Mutations in a minibinder against SsrA-binding protein from Spirochaetales

Target sequence: MRSQEPIKIISQNRRAYFDYSVEENFECGIALQGSEVKSIKEGRVSFGDAFAEIKGQEVWLNNLHIAEYPHASMLNHDPDRPKKLLLHHQEIKRIERRVREKGYTLVPLRIYLKHGLVKLELGLCRGKKEYDKRADIKARDLDREVRREFRLKDW

Starting binder sequence: DEEGEDLEAMFRLIQIFNNGGGARERARAYADENLTLSQLRRVLRLFQEDLRSGVIEQEFPDEEERESFKAMLRRIIVFLRERIREREEEERRQ

Here is the predicted structure of the unmutated complex.
Amino acid sequence: MRSQEPIKIISQNRRAYFDYSVEENFECGIALQGSEVKSIKEGRVSFGDAFAEIKGQEVWLNNLHIAEYPHASMLNHDPDRPKKLLLHHQEIKRIERRVREKGYTLVPLRIYLKHGLVKLELGLCRGKKEYDKRADIKARDLDREVRREFRLKDW
Amino acid sequence: DEEGEDLEAMFRLIQIFNNGGGARERARAYADENLTLSQLRRVLRLFQEDLRSGVIEQEFPDEEERESFKAMLRRIIVFLRERIREREEEERRQ
Repeated sequence: MRSQEPIKIISQNRRAYFDYSVEENFECGIALQGSEVKSIKEGRVSFGDAFAEIKGQEVWLNNLHIAEYPHASMLNHDPDRPKKLLLHHQEIKRIERRVREKGYTLVPLRIYLKHGLVKLELGLCRGKKEYDKRADIKARDLDREVRREFRLKDW
Repeated sequence: DEEGEDLEAMFRLIQIFNNGGGARERARAYADENLTLSQLRRVLRLFQEDLRSGVIEQEFPDEEERESFKAMLRRIIVFLRERIREREEEERRQ
């Protein structure tokens, strides 16, 4: 029987779920320096335009920003360095085949702590059309029920 | 575990509301099949925290995109409050 610490969500890439249709996800480890782990545990991480790609049968995460740790007793890290993702070899092969298909992108979806270890959920995603986003904005602007509810405190 | 289940529900609702028409009907079907009253309340709190915490401002620097995402979250919150009220009424009728 597994004894569990709660999963603690550090950061969620809400922009990814807005910009993409998420078709599959994978739990990954991340090869991190000690100062990076400390910054992540304090929530000093942001997704921005982060994406992953396959290089030589490895999966590398680009543009994930991990702010420098202000109280580091050692040399700090480069906030924007590419970071190696840790997945099973079979998963990497599957992802490589899927990414060769037109329209797929690898996007980080969330970062969390599981059993004290930093984990990342990686998404195999397809882009959404810009037209679909514009139509959705107009529909939301016409939703009178939402506007009324958010003027009145409830619950 | 409970936190993991709540987050899965949160992102499932985001996907439903971000993927075309009939979102309220599809979300109701999902919630009726998959979520307890306690889970509905916890997921509601997660969405409310997102709107209050400032995290959306960090993730969406573009104002138009930011306001569009917030509008989607507000629609989800209204849906959740309505579904919670309905389930509370059902329990009172017992």

All structures and changes in binding described here were computed predictions, and none was measured in the lab.

1. In the E8R variant, predicted recognition of the target improved over the starting design. Glu8, in the binder's first helix, had made no steady contact, and Arg8 only grazed the target's Arg110. Elsewhere, binder Gln15 traded its packing against target Tyr17 for a hydrogen bond to the backbone of target Val22, and binder Glu59 gained one to the backbone of target Arg15. The benefit may therefore have been indirect. This variant became the incumbent, the best design so far and the base for further mutation.

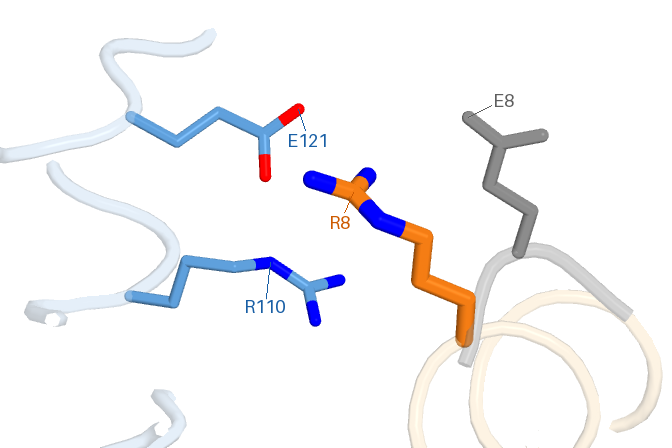
E8R near target Arg110 and Glu121, with the old side chain in gray, the new one in orange and target residues in blue. The close-ups each come from a single predicted structure, whose polar contacts are dashed; the text follows the consensus of the predictions, so the two can differ.

2. Once the binder acquired E59S, the modelled complex was far less stable than the incumbent's, and the mutation was dropped. Glu59, in helix 4, had lain against the target's Arg14, formed a salt bridge with it and hydrogen-bonded to the target backbone at Arg14 and Arg15. The serine variant could not be placed reliably on the target. Serine was probably too short to reach these partners.

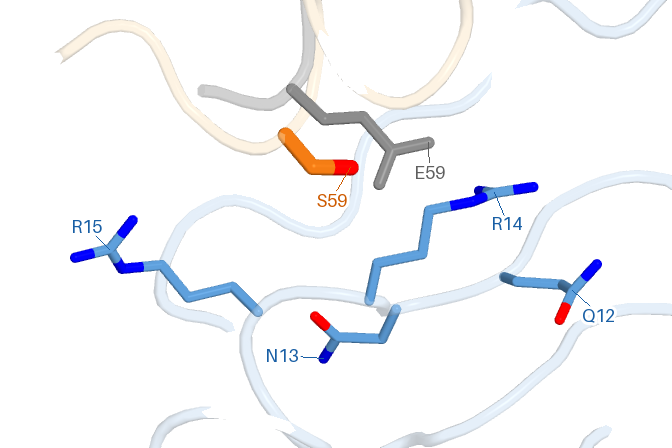
E59S with target Gln12, Asn13, Arg14 and Arg15.

3. In the presence of F11G, predicted binding appeared diminished, so the incumbent stayed. The ring of Phe11, in helix 1, had rested on the target's Gln12, Arg14 and Tyr17, whereas glycine only brushed Tyr17. Binder Phe60 also lost its contact with target Arg14. Reduced packing was a plausible cause, and glycine's flexibility may have weakened the helix as well.

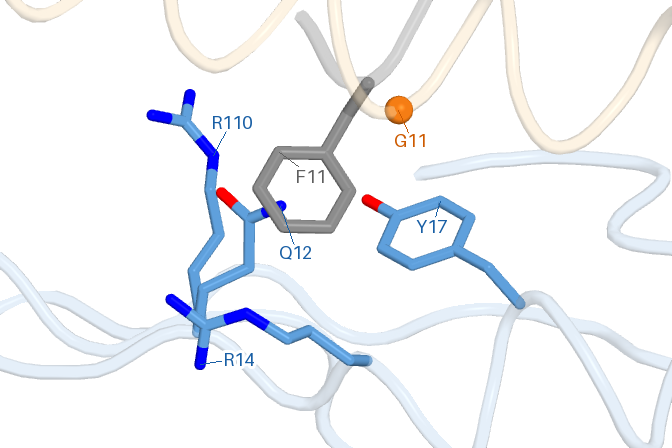
F11G with target Gln12, Arg14, Tyr17 and Arg110.

4. The D1S variant was predicted to recognize the target better than the incumbent, and replaced it. At the binder's amino terminus, Asp1 had packed against target Pro6 and hydrogen-bonded to the backbone of target Ile7. The smaller, uncharged serine side chain made only glancing contact with the target's Ser3, Glu5 and Ile7. These contacts did not explain the gain.

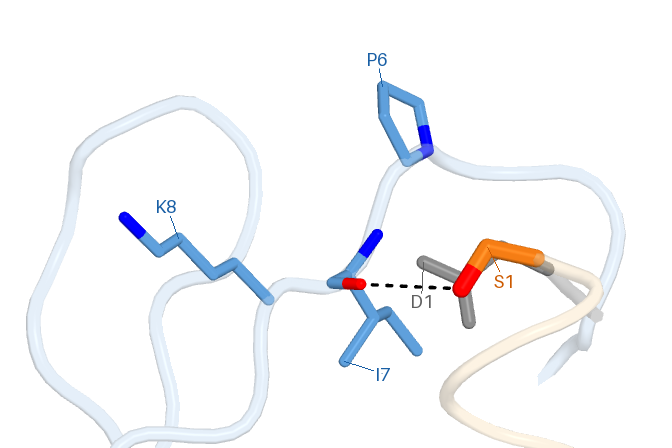
D1S beside target Pro6, Ile7 and Lys8.

5. With E82K added to the binder, the complex was predicted to be about as stable as before. Glu82, in helix 5, had sat near the like charge of target Glu145. Lysine removed that potential repulsion but found no steady partner, and binder Ser68 lost contact with target Phe18. The charge reversal was not kept.

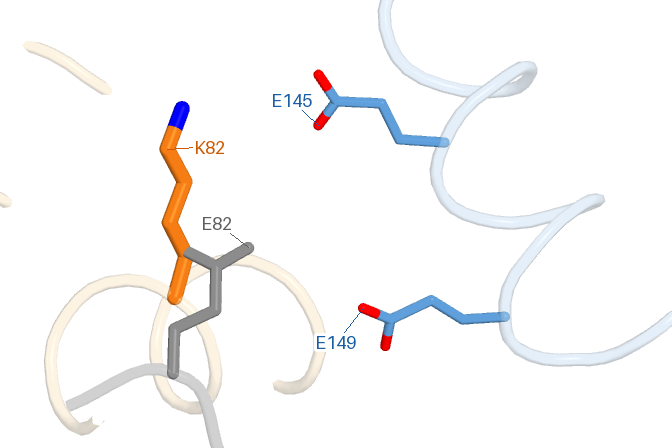
E82K with target Glu145 and Glu149.

6. In the presence of V78A, computed binding appeared essentially unaffected. Val78, in helix 5, had packed against the target's Val146, and alanine still did so. A small nonpolar side chain seemed sufficient for this contact between helices, but it offered no advantage and the incumbent retained valine.

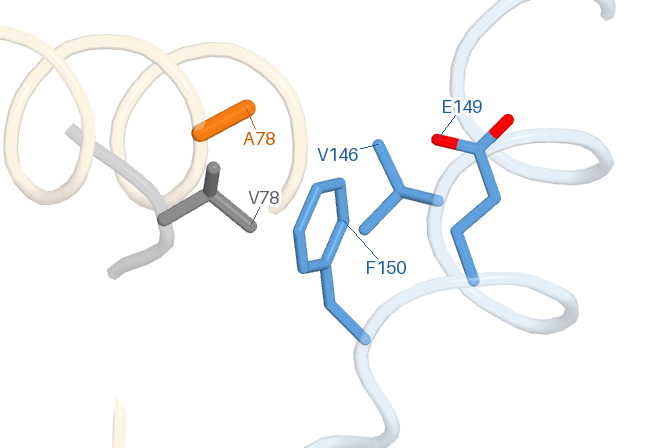
V78A with target Val146, Glu149 and Phe150.

7. In the F60Q variant, predicted recognition was far poorer than in the incumbent. Phe60, in the loop after helix 4, had lain against the target's Arg14, Arg15 and Phe18, and with glutamine no dependable binding arrangement emerged. An aromatic ring offers a broad, flat surface to both arginine and phenylalanine, which a flexible polar amide probably could not replace. The binder kept Phe60.

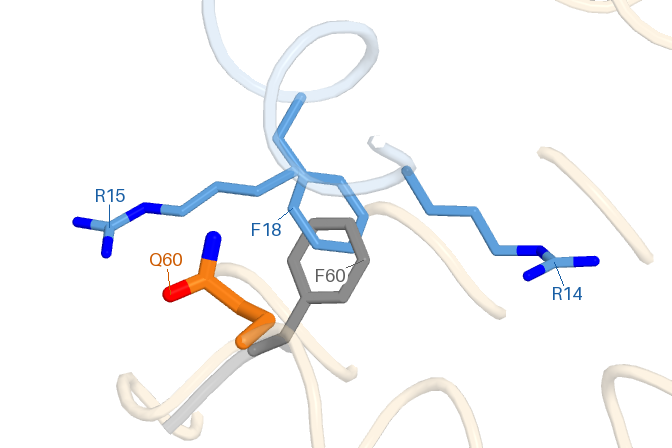
F60Q with target Arg14, Arg15 and Phe18.

8. When the binder acquired F60Y, E65A and S68N together, the modelled complex was far less stable, and all three were discarded. Besides the Phe60 contacts just described, the incumbent had a salt bridge from its Glu65 to target Arg15 and packing from its Ser68 onto target Phe18, both from helix 5. The variant's position on the target was too uncertain to assign new contacts. The added hydroxyl, the lost charge or the bulkier asparagine could each have contributed, and this round did not separate them.

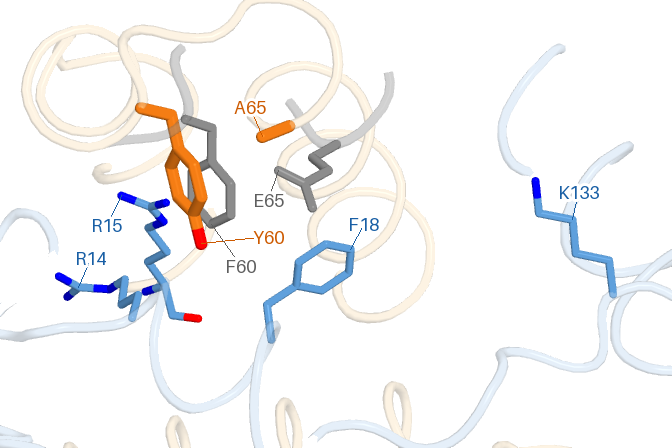
F60Y and E65A with target Arg14, Arg15, Phe18 and Lys133.

9. In the presence of E59Q, predicted binding appeared enhanced, and the variant became the incumbent. Binder Gln59 gave up the salt bridge to target Arg14 but kept the packing and backbone hydrogen bond there, and added a bond to the backbone of target Gln12. Binder Gln15 and Asp50 also gained packing against target Tyr17 and Arg14, respectively. Taken with E59S, this suggested that reach and hydrogen bonding mattered more here than charge. Glutamine matches glutamate in length, and its amide can donate hydrogen bonds as well as accept them.

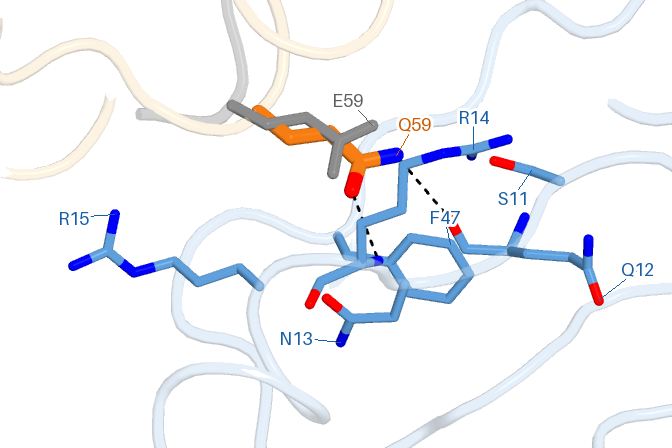
E59Q with target Ser11, Gln12, Asn13, Arg14, Arg15 and Phe47.

10. In the G22R variant, predicted recognition was about equal to that of the incumbent. Neither glycine nor arginine at this binder loop position made steady contact with the target. The long, charged side chain apparently had nothing to engage, and it was not carried forward.

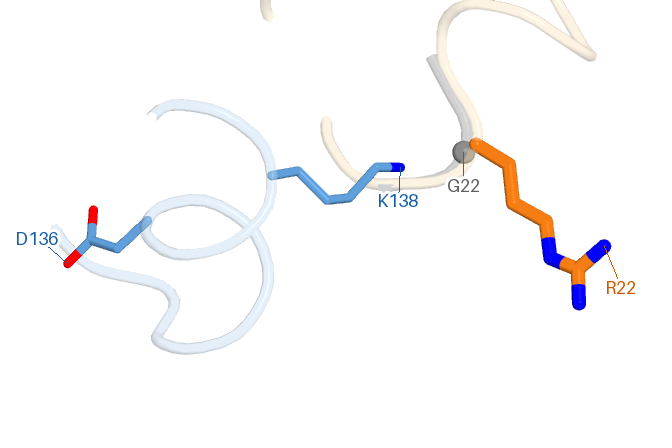
G22R with target Asp136 and Lys138.

11. After the binder acquired F69Y, the computed stability of the complex was much as before, and the incumbent stood. Phe69, in helix 5, had touched both Arg14 and Phe18 of the target, while tyrosine kept only Phe18. Binder Ile14 gained contact with target Tyr17, and binder Leu7 lost contact with target Gln12. The hydroxyl seemed tolerable, perhaps because the contact between aromatic rings survived.

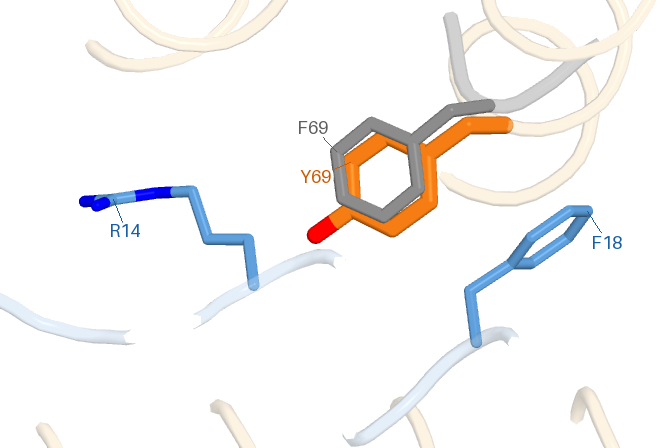
F69Y beside target Arg14 and Phe18.

12. With R81Y present, predicted binding appeared largely unaffected, and the mutation was set aside. Arg81, in helix 5, had formed salt bridges with target Glu149 and Asp154, whereas tyrosine made no lasting contact. The binder shifted: its Arg74 left target Phe150 for Asp143, near the like charge of target Arg147, its Arg75 met target Ala139, and its Leu7 left target Gln12. Either the salt bridges contributed little or the rearrangement made up for them.

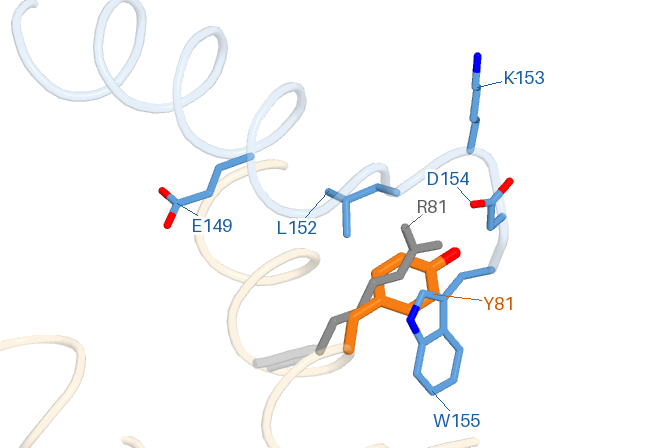
R81Y with target Glu149, Leu152, Lys153, Asp154 and Trp155.

13. In a second F11G variant, now on a binder carrying D1S and E59Q, predicted recognition was poorer than in the incumbent. The ring's packing against target Gln12, Arg14 and Tyr17 dwindled to faint contact with Gln12 and Tyr17. Binder Phe69 lost target Arg14, and binder Arg81 lost its bridge to target Asp154. New packing by binder Ile14 on target Tyr17 and binder Met72 on target Phe18 apparently did not compensate, and the incumbent kept Phe11.

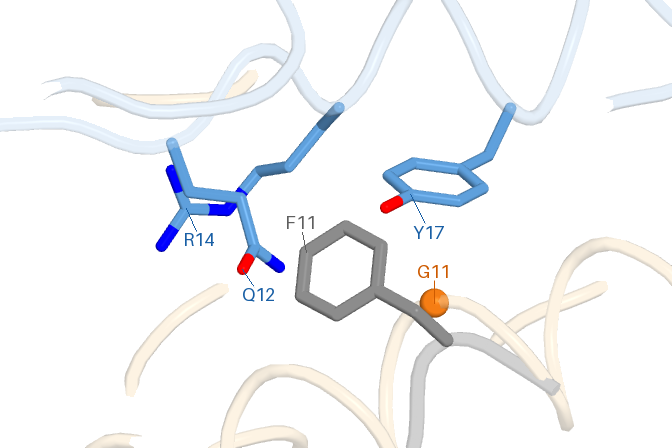
F11G with target Gln12, Arg14 and Tyr17.

14. Once the binder acquired F11Y, Q15S and R81Q, the complex was predicted to be far less stable, and none was retained. Binder Tyr11 preserved the ring's contacts with target Gln12, Arg14 and Tyr17. However, binder Ser15, in helix 1, lost the packing that glutamine had made on target Tyr17, and binder Gln81 formed neither of arginine's salt bridges. Since R81Y had shed those bridges at little cost, Q15S was a reasonable suspect, but no round tested it alone.

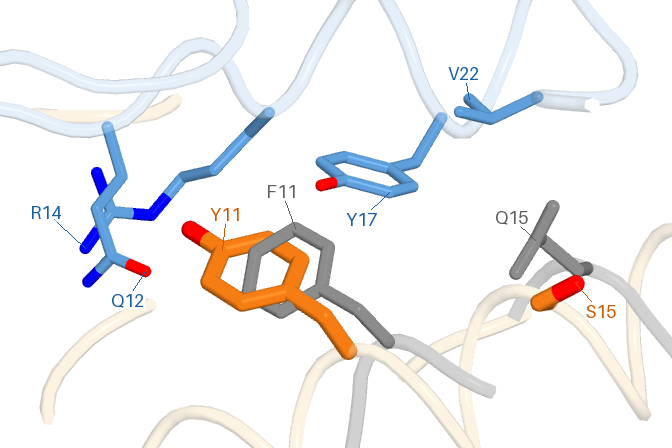
F11Y and Q15S with target Gln12, Arg14, Tyr17 and Val22.

15. In the presence of G21A, modelled binding appeared about the same, and the incumbent was unchanged. This binder loop position had no steady target contact with or without the added methyl group. Binder Arg81 lost its salt bridge to target Asp154, a further hint that this pairing was dispensable.

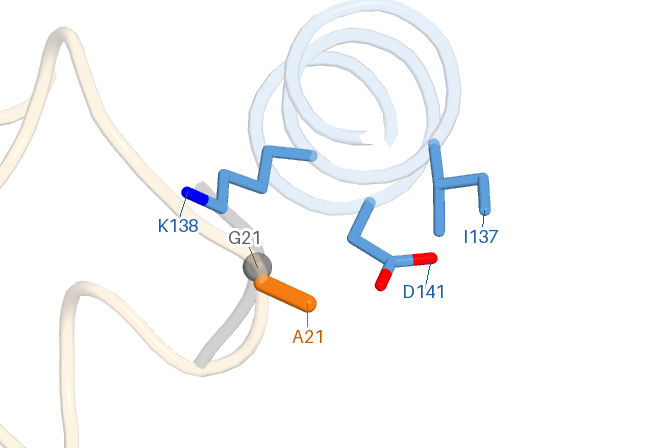
G21A, with the old binder laid onto the new pose, near target Ile137, Lys138 and Asp141.

16. In the V55A variant, predicted recognition fell far below that of the incumbent, so valine stayed. Val55, in helix 4, had packed against target Arg14. Alanine lost that contact and the binder shifted, bringing its Ile14 onto target Tyr17, moving its Glu65 away from target Asp19 and breaking the bridge from its Arg81 to target Asp154. Valine's two extra methyl groups probably helped seat the binder. The same truncation at binder position 78 had been tolerated, but there alanine still reached its partner.

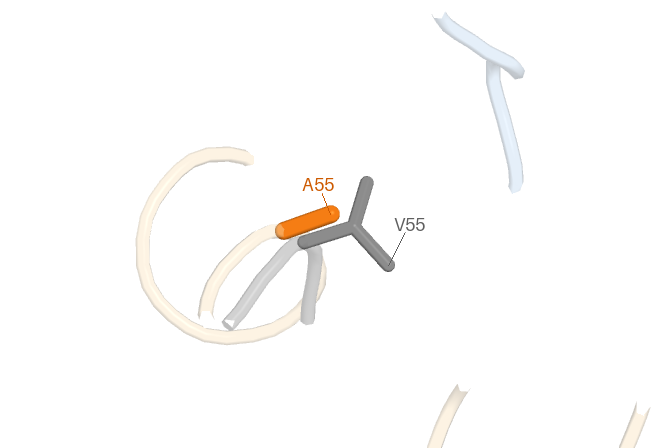
V55A, with the old binder laid onto the new pose and no target residue close enough to be drawn.

17. When the binder acquired G4I, F11G and R81K, the modelled complex was more stable, and all three passed into the incumbent. In helix 1, where Gly4 had made no steady contact, Ile4 packed against target Ile7 and Tyr112, while binder Gly11 gave up the ring's packing and only skimmed target Tyr17. Binder Lys81 kept the salt bridge to target Glu149 but not Asp154. Binder Ser1 and Glu3 gained packing on target Ile7 and Ile9, respectively, and binder Arg8 paired with target Glu121, though binder Asn18 lost its hydrogen bond to the backbone of target Tyr17. Because F11G alone had twice lowered predicted binding, closer engagement at the start of helix 1 may have offset its cost, but no single mutation could be credited.

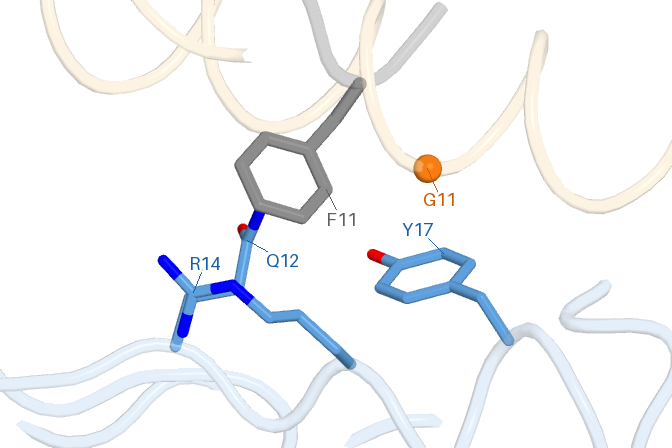
F11G beside target Gln12, Arg14 and Tyr17.

The best design overall came from round 17. It carried D1S, G4I, E8R, F11G, E59Q and R81K, and was predicted to bind far better than the starting design.

Final binder sequence: SEEIEDLRAMGRLIQIFNNGGGARERARAYADENLTLSQLRRVLRLFQEDLRSGVIEQQFPDEEERESFKAMLRRIIVFLKERIREREEEERRQ

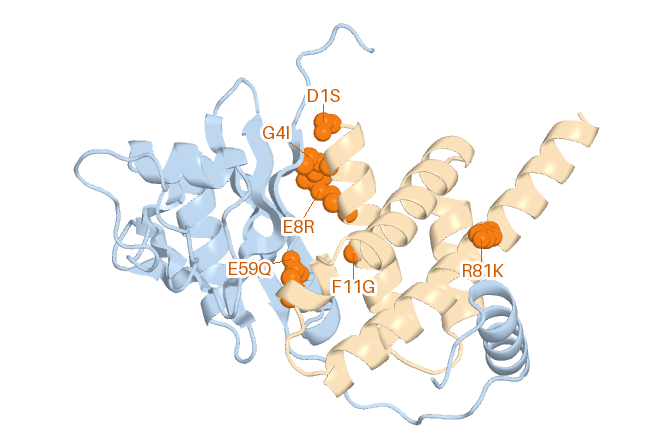
The whole final complex, with the target in pale blue, the binder in pale orange and side chains that differ from the start as orange spheres.

Above all, the predictions favored a binder that closely surrounded the target's Arg14, Arg15 and Phe18. On the binder, that meant valine's nonpolar bulk at position 55, a glutamine at 59 long enough to hydrogen-bond to the target backbone, and phenylalanine at 60, with either phenylalanine or tyrosine at 69. Binder Asp50 and Glu65 supplied salt bridges to the two arginines, although neither was mutated alone.

On either side of that patch, the best modelled design made two further sets of contacts. In helix 1, nonpolar Ile4 and Leu7 covered target Ile7, Ile9 and Tyr112, binder Arg8 paired with target Glu121, and binder Gln15 reached target Tyr17 and Val22. Helix 5 lay along target Val146, Glu149 and Phe150 and seemed more forgiving there, accepting valine or alanine at binder position 78 and not strictly needing a positive charge at 81.

The predictions argued against shortening binder residues 55 or 59, replacing the ring at 60 with an amide, removing the ring at 11 without added packing elsewhere, and repeating the combinations of rounds 8 and 14. The side chains tried at binder positions 21, 22 and 82 found no steady partner and brought no predicted gain.